The target is a bacterial BrnT family toxin.

Target sequence: MTVKKLIWDGWNIEHIARHNVTKDEVEELCTYQPIVEKGYGGRIRLIGPTNSGRMLGIVLAPKSDKIYYVVTARPASRKERKAYEQKNTKI

Starting nanobody, numbered sequentially like the target: DVQLVESGGGLVQPGGSLRLSCAASESIAGINVMAWYRQGPGEQRELVAVITNALRTDYADSVKGRFTISRDNAKNMVYLLMSNLRPEDTAVYYCNRSRRDPWGQGTQVTVSS

Co-folded model of the target and the binder:
Amino acid sequence: MTVKKLIWDGWNIEHIARHNVTKDEVEELCTYQPIVEKGYGGRIRLIGPTNSGRMLGIVLAPKSDKIYYVVTARPASRKERKAYEQKNTKI
Amino acid sequence: DVQLVESGGGLVQPGGSLRLSCAASESIAGINVMAWYRQGPGEQRELVAVITNALRTDYADSVKGRFTISRDNAKNMVYLLMSNLRPEDTAVYYCNRSRRDPWGQGTQVTVSS
Repeated sequence: MTVKKLIWDGWNIEHIARHNVTKDEVEELCTYQPIVEKGYGGRIRLIGPTNSGRMLGIVLAPKSDKIYYVVTARPASRKERKAYEQKNTKI
Repeated sequence: DVQLVESGGGLVQPGGSLRLSCAASESIAGINVMAWYRQGPGEQRELVAVITNALRTDYADSVKGRFTISRDNAKNMVYLLMSNLRPEDTAVYYCNRSRRDPWGQGTQVTVSS
């Protein structure tokens, strides 16, 4: 999966701040080969690390080719972290 | 409801700096997200910056690298340090706890040569 651009506005920036997540952390995650899961309504879930190693779960809504709106982002759940570790076979 | 009083605005030349202050009527130590917003002439109010109780910050792209939000929970204050100001930063600036309180009067910032 390739992300060309994430769409940010005041609403989604404020929303992810409630989960102590920043815009930069979400952008970083997209560079680290996150696991990708399909959601309902064409939404896409990403699970992966940031530069600091912090694991996040992100929900994107497609807007156009390779352009996505960030619906939400929060620290990854225990289940999400395990799914990432199993798929990527940590050393 | 928390009453919020903005101050520190004024007239400044392009490239100048200002520090805005937001005084809260109640303790902000238990409030996670505090934010600054602005509304320019004929524009909708827009988010400028957010800060969490864990001191994580985020900014609108238009101000990133030039503005710094901070908070002092002991003094019940939120600040916005604005540097390298541009004419397009001209607006009334408001603080709020993520749009939950009635808007205050704001503080006018005018950037003009």

All structures and changes in binding described here are computed, and none has been tested by experiment.

## Step 1: N32L

Engineered into the starting nanobody, N32L is predicted to loosen binding. Asn32, in CDR1, only grazes the target's Ala17, Arg18 and Asn20, whereas leucine rests against Arg18. That added contact may not make up for losing a polar group beside polar neighbors. The starting sequence remains the working design.

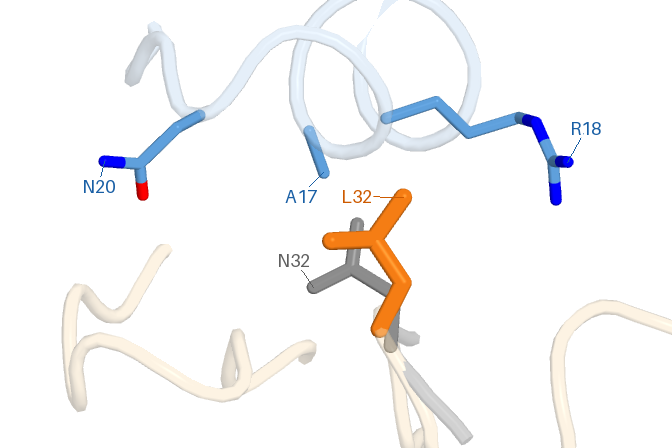
N32L near the target's Ala17, Arg18 and Asn20, with the old side chain gray, the new one orange and target residues blue. Only one of the repeated predictions is pictured each time, with dashes for its possible hydrogen bonds; only those that persist from model to model count as bonds in the text.

## Step 2: V50G+D58N

There is reason to expect that V50G+D58N makes binding much weaker. In CDR2, Val50 lightly touches the target's Ile13, Glu14 and Ala17, while Asp58 lies against Ile13, Thr22 and Lys23 and hydrogen-bonds to the Lys23 backbone. The variant cannot be placed reliably on the target. Either the missing valine side chain or the neutralized aspartate could be responsible.

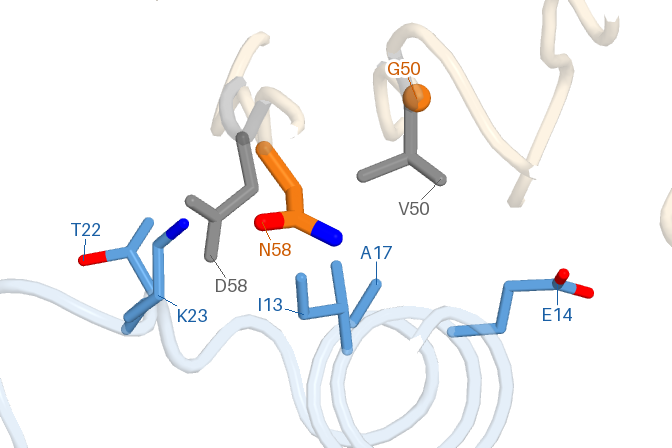
V50G+D58N laid onto the earlier pose, with the target's Ile13, Glu14, Ala17, Thr22 and Lys23.

## Step 3: N32L+S98K

Should the binder carry N32L+S98K, its predicted affinity will fall sharply. Ser98, in CDR3, hydrogen-bonds to the target's Glu14. Lysine could in principle pair with that acid, but no dependable binding mode emerges. N32L alone costs less, which suggests that the long lysine adds a problem of its own.

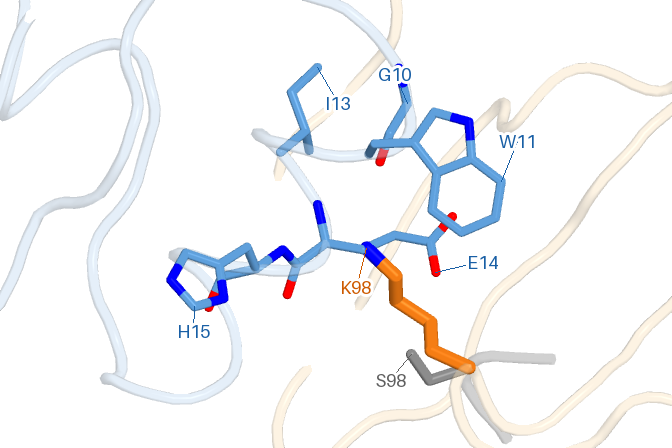
S98K laid onto the earlier pose, near the target's Trp11, Glu14 and His15.

## Step 4: V33L+R100N

Next to the working design, the V33L+R100N variant is predicted to bind worse. Val33, in CDR1, sits against the target's Ala17 and Arg18, and Arg100, in CDR3, brings a like charge close to Arg18. Removing that charge should ease repulsion, yet the variant's position is uncertain. Leucine may fit poorly, though the two effects cannot be separated.

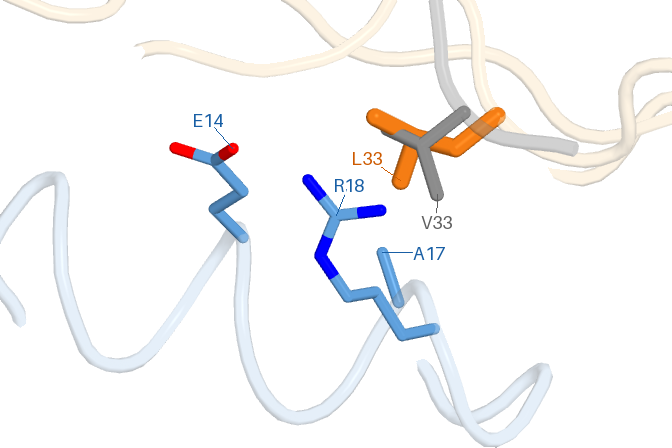
V33L beside the target's Glu14, Ala17 and Arg18.

## Step 5: D58F

Engineered into the working design, D58F loosens predicted binding greatly. Phenylalanine cannot make the side-chain hydrogen bond that aspartate offers the backbone of the target's Lys23, and its ring probably crowds the space by Ile13 and Thr22. The modeled complex has no trustworthy arrangement.

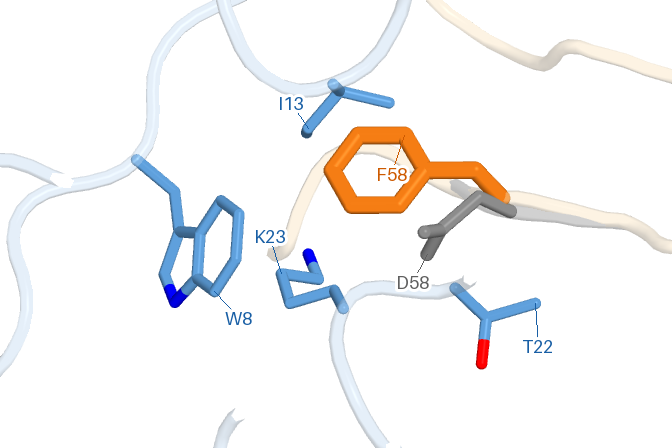
D58F laid onto the earlier pose, with the target's Trp8, Ile13, Thr22 and Lys23.

## Step 6: V33Y+Y59H

There is reason to expect that V33Y+Y59H makes binding weaker. Tyr33 keeps valine's contacts with the target's Ala17 and Arg18 and also reaches Glu14, forming a hydrogen bond. His59, in CDR2, retains tyrosine's backbone bond to the target's Lys23. Elsewhere, however, the binder's Arg56 loses its hydrogen bond to the Asn20 backbone, and Ser98 loses its bond to Glu14. The new contact seems to come at the expense of existing ones.

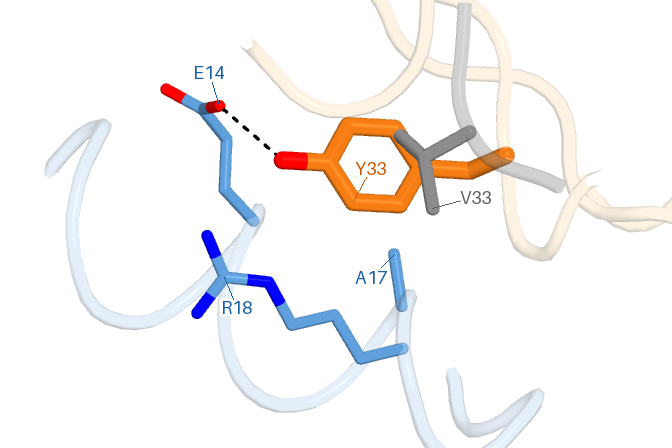
V33Y with the target's Glu14, Ala17 and Arg18.

## Step 7: R56S+D58Y

Should the binder carry R56S+D58Y, its affinity is expected to drop steeply. Arg56, in CDR2, leans on the target's Asn20, hydrogen-bonds to its backbone and forms a salt bridge with Glu25, though it also lies near the positive Arg54. Serine is too short to reproduce that reach, and the variant finds no convincing placement. Given D58F, the ring at position 58 could be enough to explain this, so little is learned about position 56.

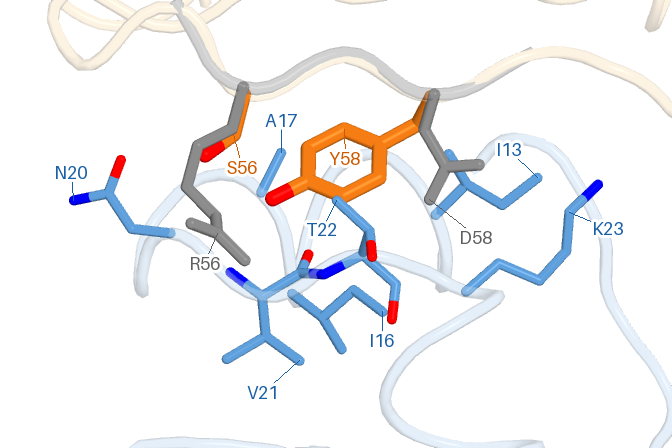
R56S+D58Y laid onto the earlier pose, near the target's Ile13, Asn20, Thr22 and Lys23.

## Step 8: D101P

Next to the working design, the D101P variant is predicted to bind better. Neither aspartate nor proline at this CDR3 position touches the target steadily. The backbone of the binder's Arg97 gains a hydrogen bond to the target's Arg18, while framework Leu47 loses its contact with Glu14 and Ser98 its bond to the same residue. Proline restricts backbone motion, so it may hold the loop in a more suitable shape. D101P joins the working design.

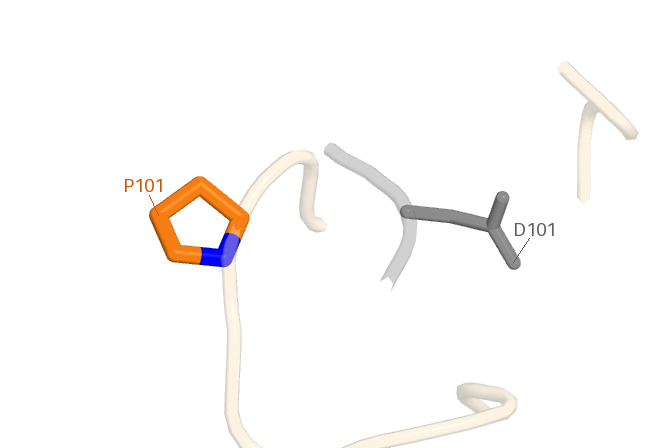
D101P, with the old binder laid onto the new pose and no target residue close enough to draw.

## Step 9: D58S+R99N

Engineered into the working design, D58S+R99N tightens predicted binding. Ser58 keeps the hydrogen bond to the backbone of the target's Lys23 but gives up aspartate's wider contact with Ile13, Thr22 and Lys23. In CDR3, Arg99 touches the target's Trp11 and forms a salt bridge with Glu14, whereas Asn99 bonds to Glu14 through its own backbone. The binder's Tyr59 also loses its backbone bond to Lys23.

These mostly lost contacts do not explain the gain, and neither mutation can take the credit alone. Both are carried forward.

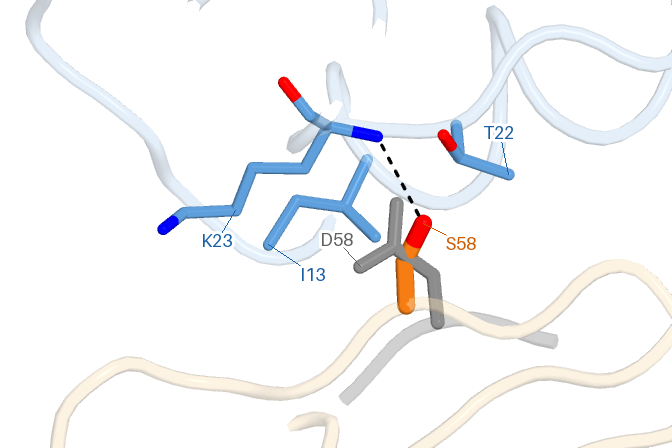
D58S beside the target's Ile13, Thr22 and Lys23.

## Step 10: T57A

There is reason to expect that T57A makes binding neither stronger nor weaker. Threonine and alanine at this CDR2 position both merely brush the target's Thr22, so the hydroxyl appears to contribute little. The working design keeps Thr57.

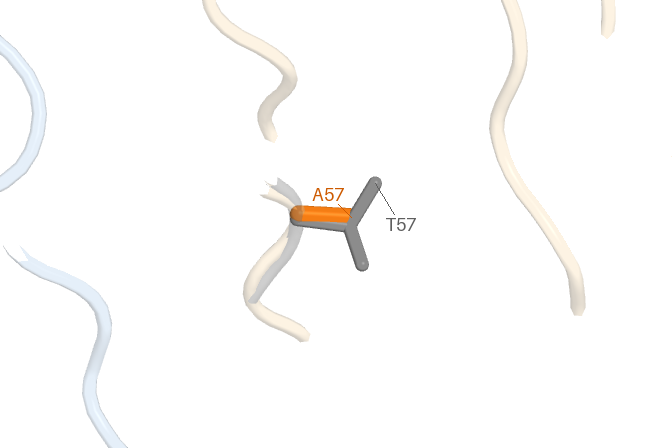
T57A, with no target residue close enough to draw.

## Step 11: S98N

Should the binder carry S98N, its computed affinity will fall a long way. Ser98 now makes only glancing contact with the target's Glu14 and Arg18, yet with asparagine the binding mode becomes unreliable. Together with the lysine result, this suggests that the position needs a small side chain even when it makes few contacts.

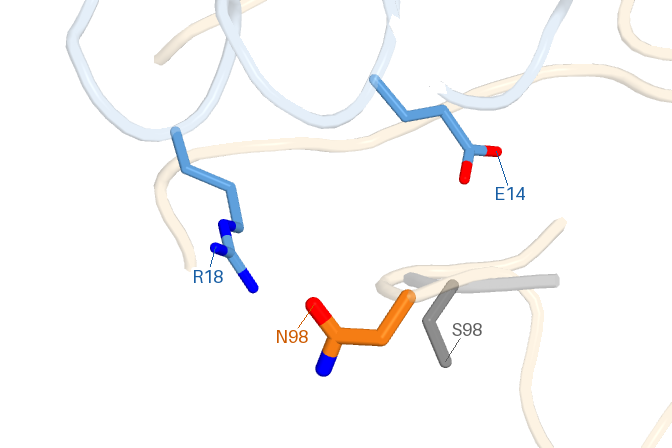
S98N between the target's Glu14 and Arg18.

## Step 12: V33F

Next to the working design, the V33F variant is predicted to bind far worse. Valine nestles against the target's Ala17 and Arg18, but the phenylalanine variant has no well-defined position on the target. The ring is probably too bulky, and it lacks the hydroxyl that lets tyrosine bond to the target's Glu14.

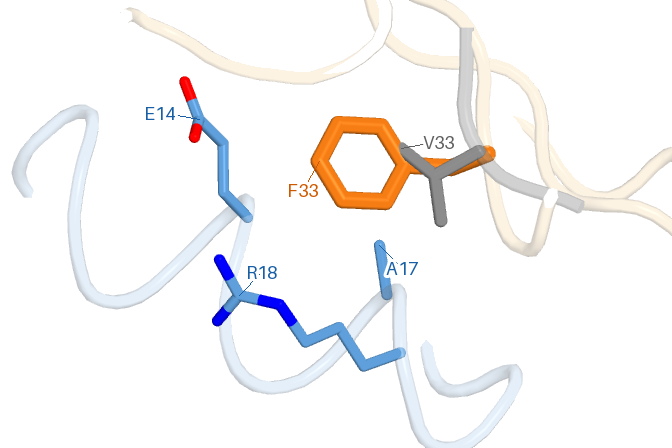
V33F near the target's Glu14, Ala17 and Arg18.

## Step 13: N32Y+R97Q

Engineered into the working design, N32Y+R97Q is expected to loosen binding severely. Tyrosine puts a large ring where Asn32 skims the target's Ala17, Arg18 and Asn20. Glutamine could in principle keep the backbone bond from the binder's Arg97 to Arg18, but may support CDR3 differently. The complex is too uncertain to show which change does the damage.

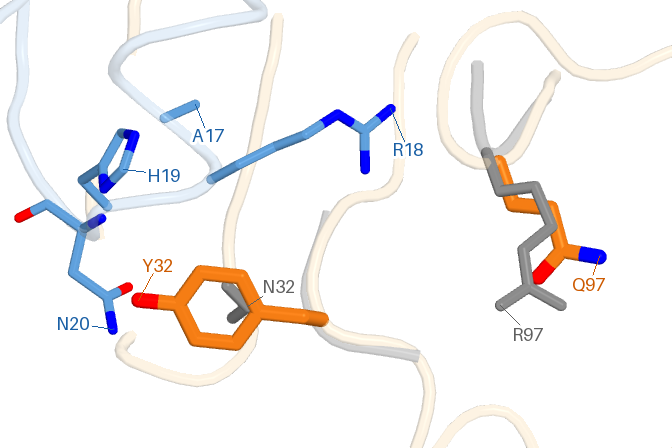
N32Y+R97Q laid onto the earlier pose, with the target's Ala17, Arg18, His19 and Asn20.

## Step 14: V50Y+R56K

There is reason to expect that V50Y+R56K makes binding much weaker. Lys56 reproduces arginine's contacts with the target's Asn20, Thr22 and Glu25, and its closeness to Arg54. Val50 rests on the target's Ala17, whereas Tyr50 reaches Ile13 and Lys23 and bonds to the Lys23 backbone.

The nanobody shifts. Its Ser58 gains a hydrogen bond to the target's Asp24, but Val33 leaves Ala17 and Arg18, and framework Tyr37 loses its bond to Glu14. The larger residue at position 50 plausibly pries the binder away from this helix.

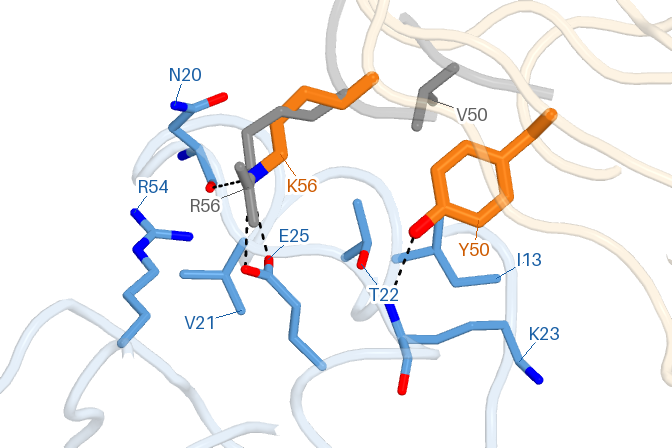
V50Y+R56K with the target's Ile13, Asn20, Thr22, Lys23, Glu25 and Arg54.

## Step 15: S58V

Should the binder carry S58V, its predicted affinity will decline sharply. Valine replaces the hydroxyl that bonds to the backbone of the target's Lys23 with a branched, nonpolar group, and the variant cannot be positioned with confidence. Modest size alone seems insufficient here without a hydrogen-bonding group.

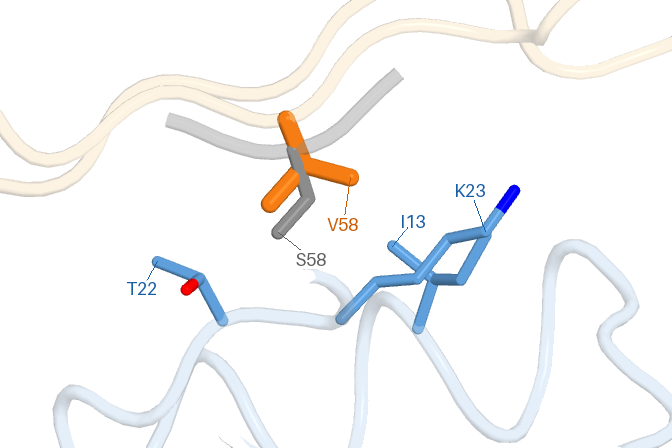
S58V beside the target's Ile13, Thr22 and Lys23.

## Step 16: T57S

Next to the working design, the T57S variant is predicted to bind about equally well. Serine, like threonine, has only a passing contact with the target's Thr22. As with alanine, trimming this side chain matters little, and Thr57 stays.

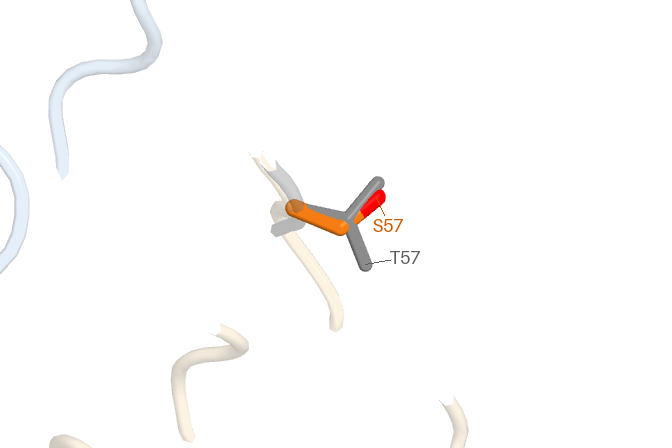
T57S, with no target residue near enough to be shown.

## Step 17: V33P+T52V

Engineered into the working design, V33P+T52V greatly loosens modeled binding. Val33 and the CDR2 residue Thr52 both lie against the target's Ala17, and Thr52 also hydrogen-bonds to Asn20. Valine preserves threonine's shape but removes its hydroxyl, while proline may distort CDR1. No reliable complex emerges, and either mutation could be the cause.

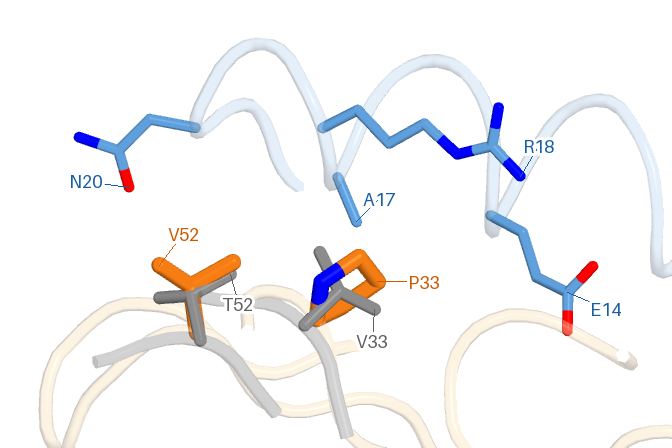
V33P+T52V near the target's Glu14, Ala17, Arg18 and Asn20.

## Step 18: R56G

There is reason to expect that R56G makes binding stronger. Glycine gives up arginine's contacts with the target's Asn20 and its salt bridge with Glu25, keeping only a slight touch on Thr22. It also removes a positive charge from beside the target's Arg54.

The binder's Asn32 now hydrogen-bonds to Asn20 in place of Thr52, Tyr59 regains its backbone bond to Lys23, and framework Lys64 no longer sits close to that like-charged lysine. Less repulsion and a more adaptable CDR2 may outweigh the lost contacts. R56G enters the working design.

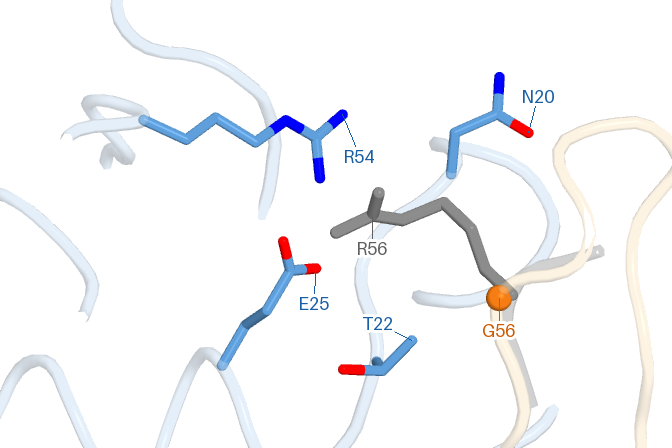
R56G with the target's Asn20, Thr22, Glu25 and Arg54.

## Step 19: Y59R+S98N

Should the binder carry Y59R+S98N, its affinity is predicted to fall steeply. Arg59 keeps the backbone bond to the target's Lys23, Asn98 gains a hydrogen bond to Arg18, and the binder's Val50 gains contact with Ile13. However, the salt bridge from the binder's Lys64 to the target's Asp24 disappears. S98N is already costly alone, so the effect of Arg59 is unclear. Neither mutation is kept.

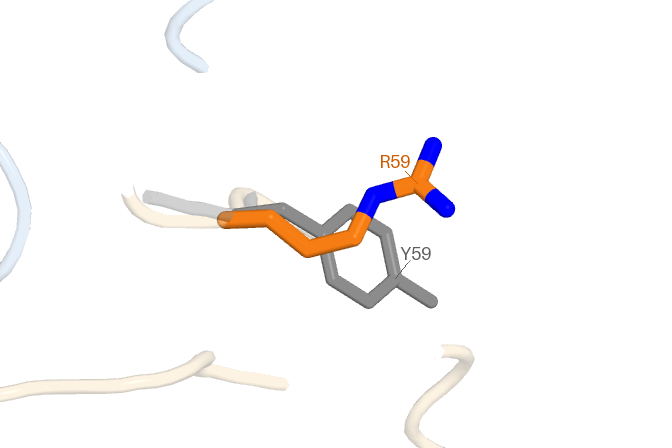
Y59R, with no target residue close enough to draw.

## The resulting design and what the target favors

The best design carries R56G+D58S+R99N+D101P. It is predicted to bind far better than the starting nanobody, and its interface is modeled with confidence.

Final sequence: DVQLVESGGGLVQPGGSLRLSCAASESIAGINVMAWYRQGPGEQRELVAVITNALGTSYADSVKGRFTISRDNAKNMVYLLMSNLRPEDTAVYYCNRSNRPPWGQGTQVTVSS

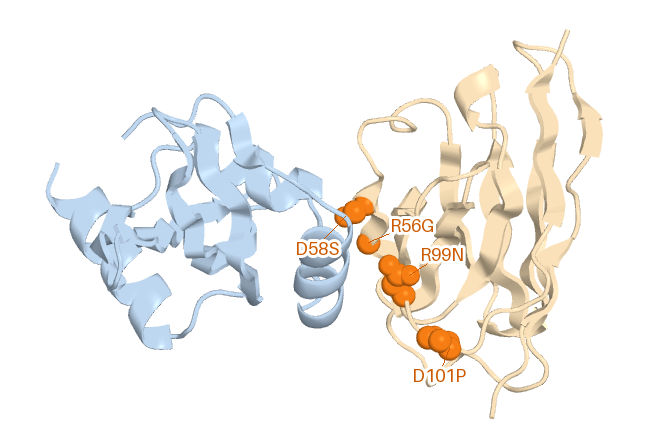
The whole final complex, with the target pale blue, the binder pale orange and the side chains that differ from the start as orange spheres.

The predictions favor compact side chains against the target's helix from Gly10 to Arg18. The binder's Leu47 covers Gly10 and Ile13, Val33 meets Ala17 and Arg18, and Thr52 rests on Ala17. Hydrogen bonds surround these contacts, running from the binder's Tyr37 to Glu14, the Arg97 backbone to Arg18, and Asn32 to Asn20.

Around the target's Lys23, the models favor a small hydrogen-bonding residue at binder position 58, with serine in the best design, alongside the backbone bond from Tyr59. Framework Asp61 and Lys64 supply complementary charges for the target's Lys23 and Asp24. Glycine is preferred to arginine at binder position 56, and proline to aspartate at 101, where it probably acts through loop shape. Asn99 is supported only in combination with Ser58, and position 57 tolerates alanine or serine.

The predictions argue against aromatic or nonpolar residues at binder position 58, leucine at 32, and larger side chains at 33 or 98. Changes at 50, 52 and 97 also fare poorly, though only paired mutations test them. Throughout, preserving a close fit to the helix appears to matter more than adding a hydrogen bond or keeping every salt bridge.